Scientist: The target is an NlpC/P60 family protein from Pseudomonadota.

Target sequence: MMWNKQTAIRYLQTHARPASISSCAQYTREAVQAGGIHLMRTGLAKDYGSSLVGAGFYEVHGDPQPGDVVVIQATGAHTAGHMAMFDGQIWISDFRQLHGFYPGPEYRIHRPAYKIYRHD

Starting minibinder: DKEVIKKMSPKDAFEYIFLSFIFGILASYSPFLVDLYLRLKKQKNPSKKTKKIILIILILDDISALIQEKIKKLKKKALQ

Modelled complex:
Amino acid sequence: MMWNKQTAIRYLQTHARPASISSCAQYTREAVQAGGIHLMRTGLAKDYGSSLVGAGFYEVHGDPQPGDVVVIQATGAHTAGHMAMFDGQIWISDFRQLHGFYPGPEYRIHRPAYKIYRHD
Amino acid sequence: DKEVIKKMSPKDAFEYIFLSFIFGILASYSPFLVDLYLRLKKQKNPSKKTKKIILIILILDDISALIQEKIKKLKKKALQ
Repeated sequence: MMWNKQTAIRYLQTHARPASISSCAQYTREAVQAGGIHLMRTGLAKDYGSSLVGAGFYEVHGDPQPGDVVVIQATGAHTAGHMAMFDGQIWISDFRQLHGFYPGPEYRIHRPAYKIYRHD
Repeated sequence: DKEVIKKMSPKDAFEYIFLSFIFGILASYSPFLVDLYLRLKKQKNPSKKTKKIILIILILDDISALIQEKIKKLKKKALQ
């Protein structure tokens, strides 16, 4: 199946909730799969890097592009870390993130490690 | 959640109910604020007024996140 990032982005744009429901990994995984790529499930968002690489994504640096996926490590009480996809304007997970890929104030203060992944 | 509220101190119950009410209001306006933010973000040379509106939206977004985190903490405390 060919990767269709527009379909993946549209999945998130149509399913995103008004606020987080602690389901960022589920939403992001489902979006990637709606785009045609199967992701092996892991228990925590922070651990999805290997699943993305195994599915043909590769780490990128610099400005994000539509369809890019960020994986963010844990910080404080947010032990699962975070995942989101860039739609060309904002990052979307289980909700629309207006402040960039860090989903909340605690993430933005501590700025835990992250990696951004892309698939052609 | 009614069952969770029963397990709270009176102070925690009041705070939980009040914050949940405020969060509900903020969440009901979220689609409008997101749409407005995205429209204003596209402007190449935004006015001072536009920049202030964008800032207000971003502040409301942060307030919503902080309220939601406090609600979660109150819920966890009650269930321990």

Colleague: Every structure and change in binding here is a computed prediction rather than a measurement.

Scientist: What happens to affinity when F23H/V34Y/L58N is introduced into the binder?

Colleague: Predicted affinity falls sharply. Originally, binder F23 rests on target A19, V34 on target R96 and L98, and L58 on target L98 and H99, with a backbone hydrogen bond to that histidine. The variant cannot be placed reliably. More polar side chains may suit these packing sites poorly, but no single substitution can be blamed. The starting design remains the template, the best so far, on which each trial builds.

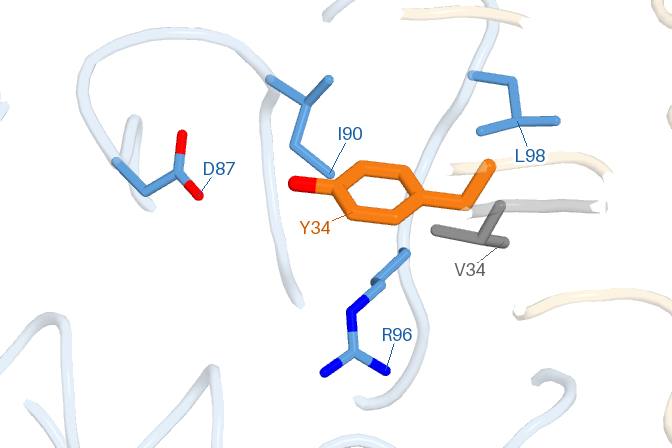
V34Y near target I90, R96 and L98, with the old side chain gray, the new one orange and target residues blue. Here and below, any dashes link polar atoms that lie close in one sampled model; the description keeps to bonds found in a majority of the models.

Scientist: Is L58Y bad news for binding?

Colleague: Yes, predicted binding suffers. The leucine, in the binder's third helix, fits against target L98 and H99, whereas the tyrosine variant has no dependable pose. Perhaps the ring is too bulky there. The template keeps L58.

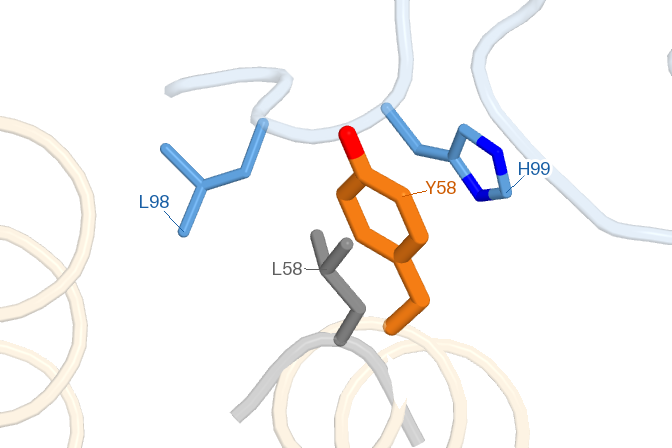
L58Y beside target L98 and H99.

Scientist: Would Q68N do binding any harm?

Colleague: No, it is predicted to be about neutral. The shorter amide keeps glutamine's hydrogen bond to the backbone of target S20, while elsewhere binder S30 loses its bond to the backbone of target P18. The substitution is not carried forward.

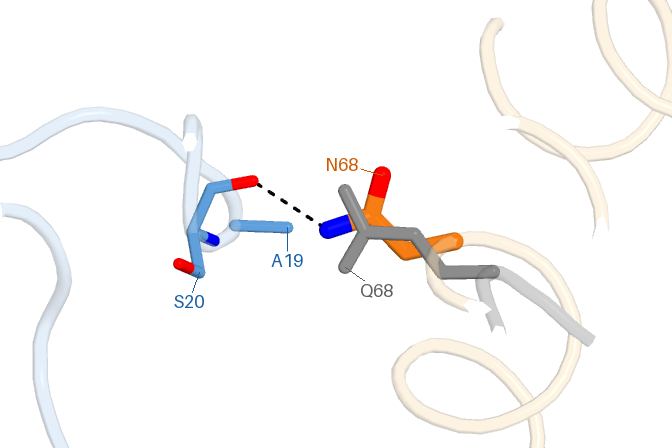
Q68N beside target A19 and S20.

Scientist: In which direction does Y37L/D62T/Q68F push binding?

Colleague: Steeply downward, in the prediction. In the template, Y37 lies against target L98 and hydrogen-bonds to its backbone, D62 forms a salt bridge with target R108, and Q68 bonds to the backbone of target S20. The substitutions remove the hydroxyl, charge and amide involved, which plausibly explains the drop, though the new arrangement is too uncertain to inspect. None is kept.

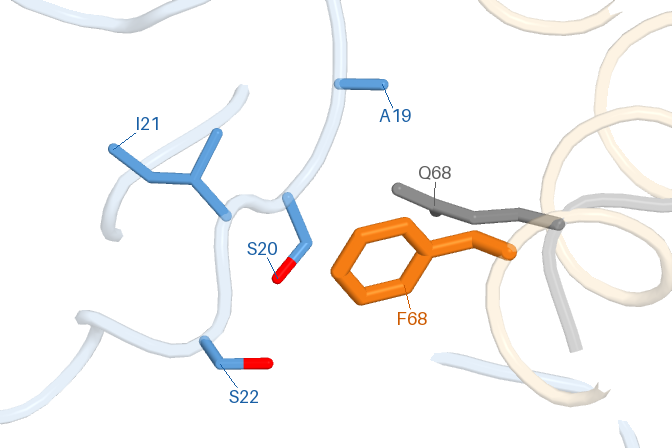
Q68F near target A19, S20, I21 and S22.

Scientist: Does L38Y strengthen binding?

Colleague: No, modelled binding gets much weaker. L38, in the binder's second helix, makes a hydrophobic contact with target I90. With tyrosine, no trustworthy complex emerges, so a poor fit for the larger, more polar ring is only an inference. Leucine stays.

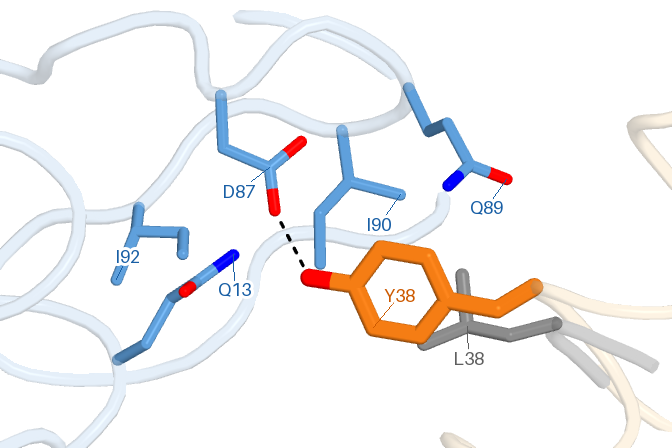
L38Y near target Q89, I90 and I92.

Scientist: If the binder carried Y37F/L58V/D61N, would it bind more strongly?

Colleague: No, it is expected to bind far more weakly. Phenylalanine lacks the hydroxyl that Y37 offers the backbone of target L98, valine has less reach toward target L98 and H99, and asparagine removes a charge lying against H99. Any of these could matter, and the variant's placement is unresolved. The template is unchanged.

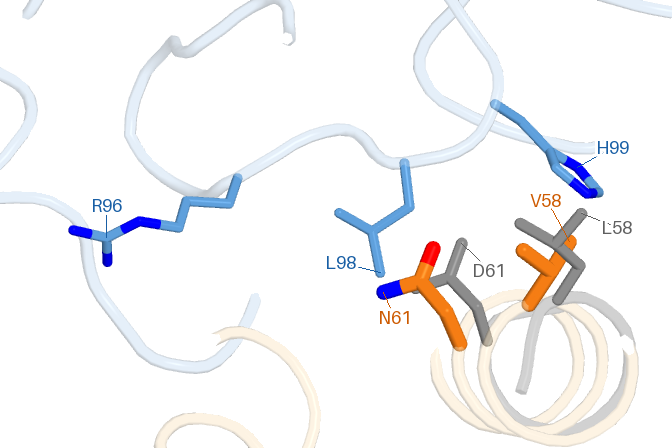
L58V and D61N near target R96, L98 and H99.

Scientist: What happens to affinity with K72E?

Colleague: Computed affinity falls. Binder K72 hydrogen-bonds to target S22, and the glutamate variant yields no reliable structure. Glutamate reverses the charge and cannot donate a hydrogen bond as lysine does, either of which might be the cost. K72 is retained.

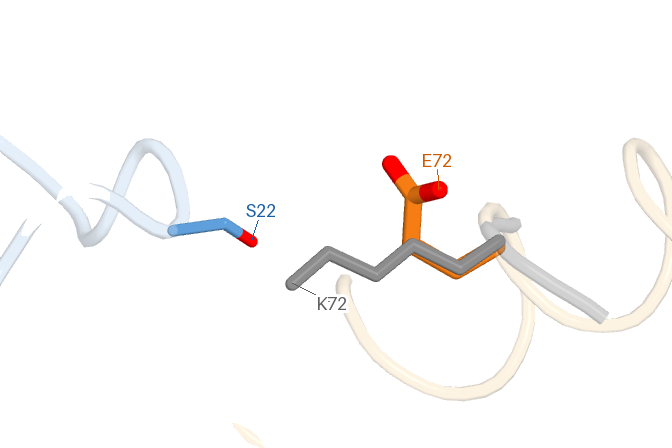
K72E beside target S22.

Scientist: Is L38H bad news?

Colleague: Yes, predicted binding suffers badly. Histidine replaces the leucine touching target I90, and its own contacts cannot be established. Together with L38Y, this suggests that the site prefers an aliphatic side chain to a ring with polar atoms. The template stands.

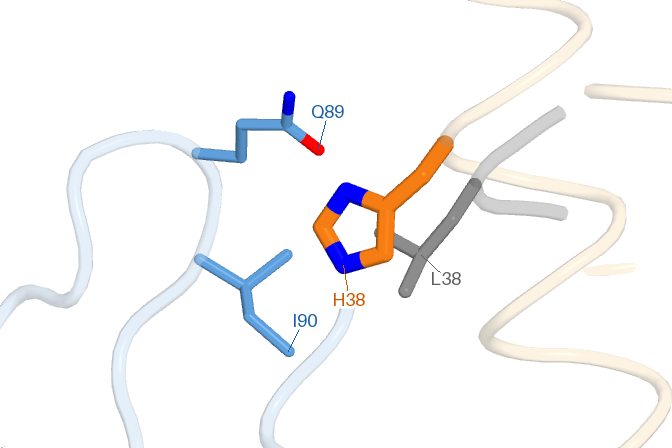
L38H beside target Q89 and I90.

Scientist: Would A65Y hurt binding?

Colleague: No, predicted binding improves. Alanine reaches only target P105, while tyrosine spreads across target F95, P103, G104 and P105. Aromatic rings sit well against prolines and other aromatics, so it probably covers surface that alanine leaves unused. Elsewhere, binder Q68 trades its bond to the target S20 backbone for packing against A19, binder K72 gains a bond to that backbone, and binder S30 loses its bond to target P18. This becomes the template.

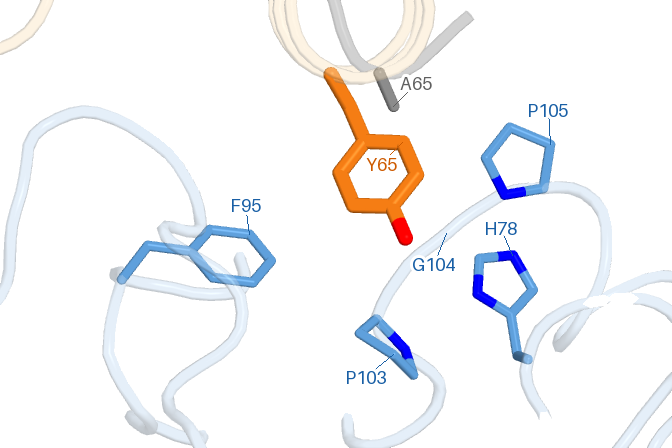
A65Y among target F95, P103, G104 and P105.

Scientist: Which way does E69H push binding?

Colleague: Downward, by the prediction. Glutamate and histidine both just graze target H78, so the contacts do not explain the loss. The template keeps E69.

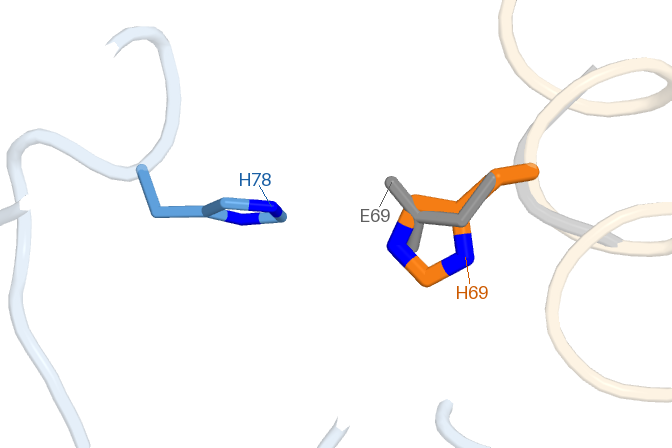
E69H near target H78.

Scientist: Does L66N strengthen the binder's hold?

Colleague: No, the modelled hold gets much weaker. Binder L66 sits against target P105, which asparagine scarcely reaches. The proline ring probably needs leucine's nonpolar cover even with binder Y65 also touching it. L66 stays.

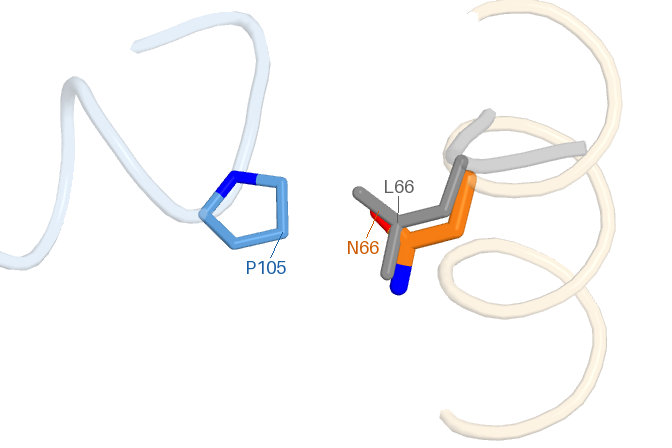
L66N beside target P105.

Scientist: If the binder carried E69D, would binding get stronger?

Colleague: No, it is predicted to weaken greatly. Aspartate keeps the charge and the marginal contact with target H78. Nearby, binder Q68 loses its packing against target A19, and binder K72 its bond to the target S20 backbone. The damage may be indirect, perhaps because aspartate, like histidine, favors a helix less than glutamate does. It is not adopted.

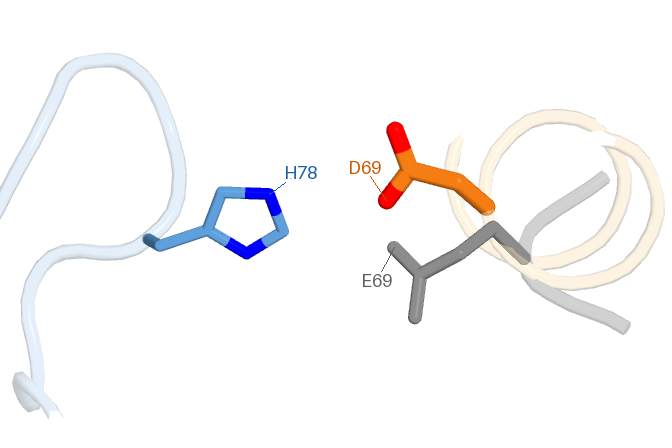
E69D near target H78.

Scientist: What does introducing L58K do to affinity?

Colleague: Predicted affinity falls. Lysine preserves the backbone hydrogen bond and packing with target H99 but gives up target L98, and binder D61 also slips off H99. Its slender, charged side chain seems a poor replacement for leucine's branched, nonpolar end. The template is unchanged.

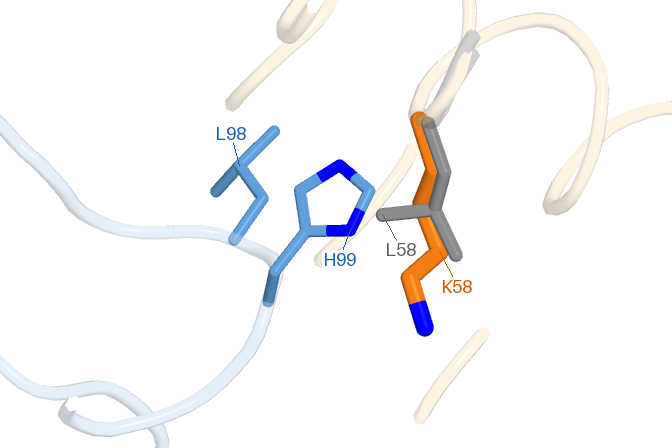
L58K beside target L98 and H99.

Scientist: Is Q68N bad news on the template that now carries Y65?

Colleague: No, very good news: predicted binding rises markedly. Here glutamine only packs against target A19, whereas asparagine does that and also hydrogen-bonds to the target S20 backbone, as binder K72 loses its own bond there. The same substitution is neutral in the starting design, so Y65 may seat the helix where the shorter amide fits better. N68 joins the template.

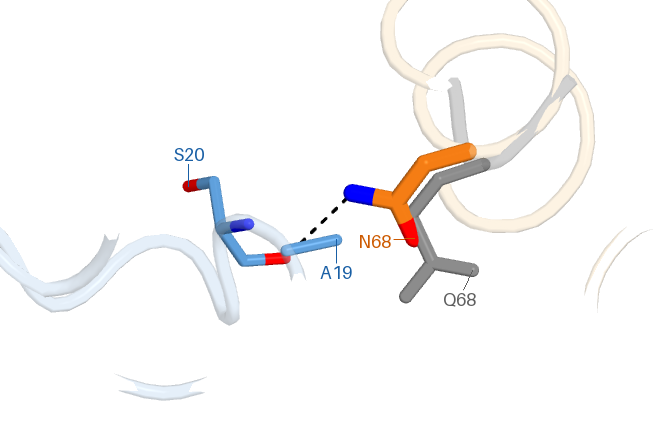
Q68N beside target A19 and S20.

Scientist: Would K41N/K42Y/L58N be bad for binding?

Colleague: Yes, very bad, according to the prediction. Binder K41 hydrogen-bonds to the backbone of target Q89 and K42 brushes that residue, but neither replacement keeps a steady contact. Binder N58 packs against and bonds to target H99 but misses L98. Binder D61 also loses its packing with target L98, and D62 with target H99. The losses cannot be weighed separately, and all three substitutions are dropped.

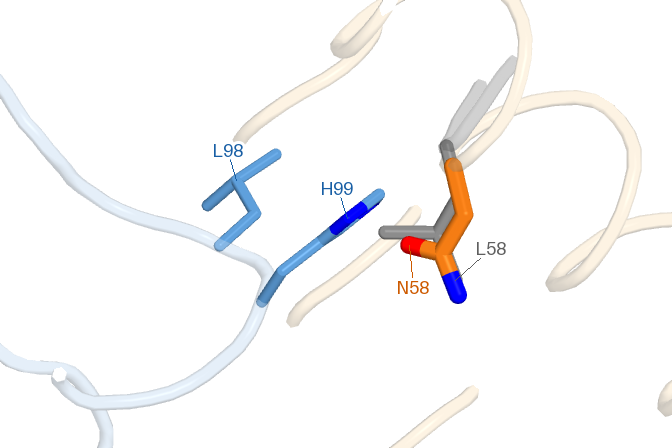
L58N beside target L98 and H99.

Scientist: In which direction does K41R/L58E/L66Y move binding?

Colleague: Far downward, as computed. Binder R41 loses lysine's bond to target Q89 and merely skims target L98. Binder E58 still lies against target H99, without the backbone bond or the L98 contact, while Y66 stays on target P105. Packing also disappears between binder L38 and target Q89, and between binder D61 and D62 and target H99. Disruption around position 58 would fit earlier trials, but is not isolated here. The template stands.

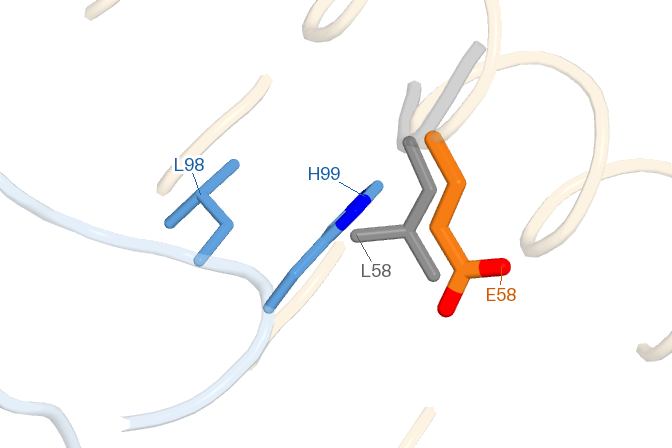
L58E beside target L98 and H99.

Scientist: Does K41R/S64K/I67L strengthen binding?

Colleague: Yes, it strengthens predicted binding. Here R41 maintains the bond to the target Q89 backbone. Binder K64 reaches the backbone of target P18 with a hydrogen bond, where serine has no stable contact. Neither residue at 67 engages the target steadily, and a bond between binder K72 and target S20 is lost. The new P18 bond may help, but the credit belongs to the set, and all three enter the template.

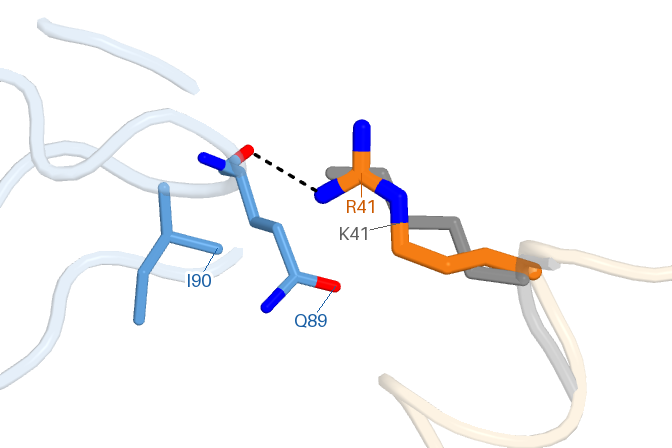
K41R near target Q89 and I90.

Scientist: If the binder carried R41V/L58V/Y65A, would it bind more tightly?

Colleague: No, its modelled binding would weaken severely. Binder V41 loses target Q89, V58 retains only packing with target H99, and A65 hardly meets target P105 where tyrosine covers a whole patch. Binder D61 and D62 stop packing against target H99, and N68 against target A19. Binder S30 regains its bond to target P18 and K64 settles against target A19, but these gains apparently cannot offset three shortened side chains. None is kept.

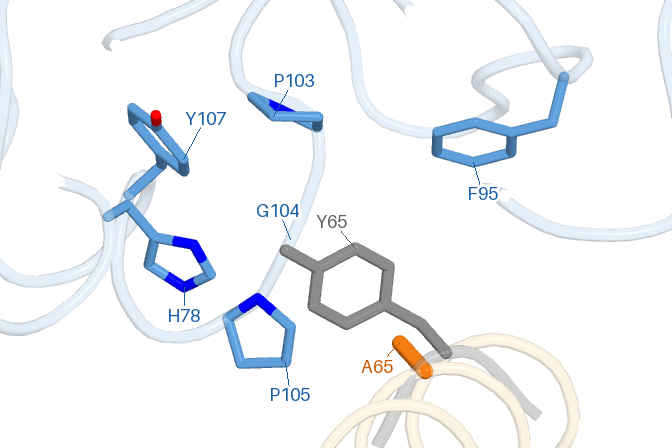
Y65A among target F95, P103, G104 and P105.

Scientist: Which design comes out best overall?

Colleague: The one carrying K41R/S64K/A65Y/I67L/Q68N. It is predicted to bind far better than the starting design, and its interface is modelled with confidence.

Its sequence: DKEVIKKMSPKDAFEYIFLSFIFGILASYSPFLVDLYLRLRKQKNPSKKTKKIILIILILDDIKYLLNEKIKKLKKKALQ

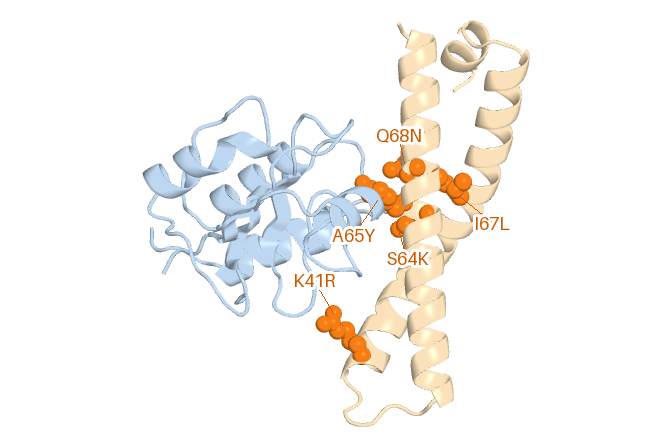
The final complex, with the target pale blue, the binder pale orange and side chains that differ from the start as orange spheres.

Scientist: What does this target want from a binder?

Colleague: The predictions favor two helices laying nonpolar side chains against a surface made largely of loops. The target patch of F95, P103, G104 and P105 suits a large aromatic at binder position 65, with leucine at 66 also covering P105. Leucine is the best residue tried at 58, spanning target L98 and H99, and at 38, beside target Q89 and I90.

Around that packing, the favored design hydrogen-bonds to the target's backbone: binder Y37 to L98, R41 to Q89, K64 to P18 and N68 to S20. The short amide at 68 pays off only with Y65 present. Binder D62 pairs with target R108 and K72 with target S22, while binder F23, V34 and D61 add packing. Positions 23, 34, 37, 41, 61, 62 and 64 change only in combinations, so their individual needs are less certain.

The predictions argue against polar rings at 38, tyrosine or lysine at 58, a small polar residue at 66 and charge reversal at 72. They also favor keeping glutamate at 69 over histidine or aspartate, even though that position hardly touches the target.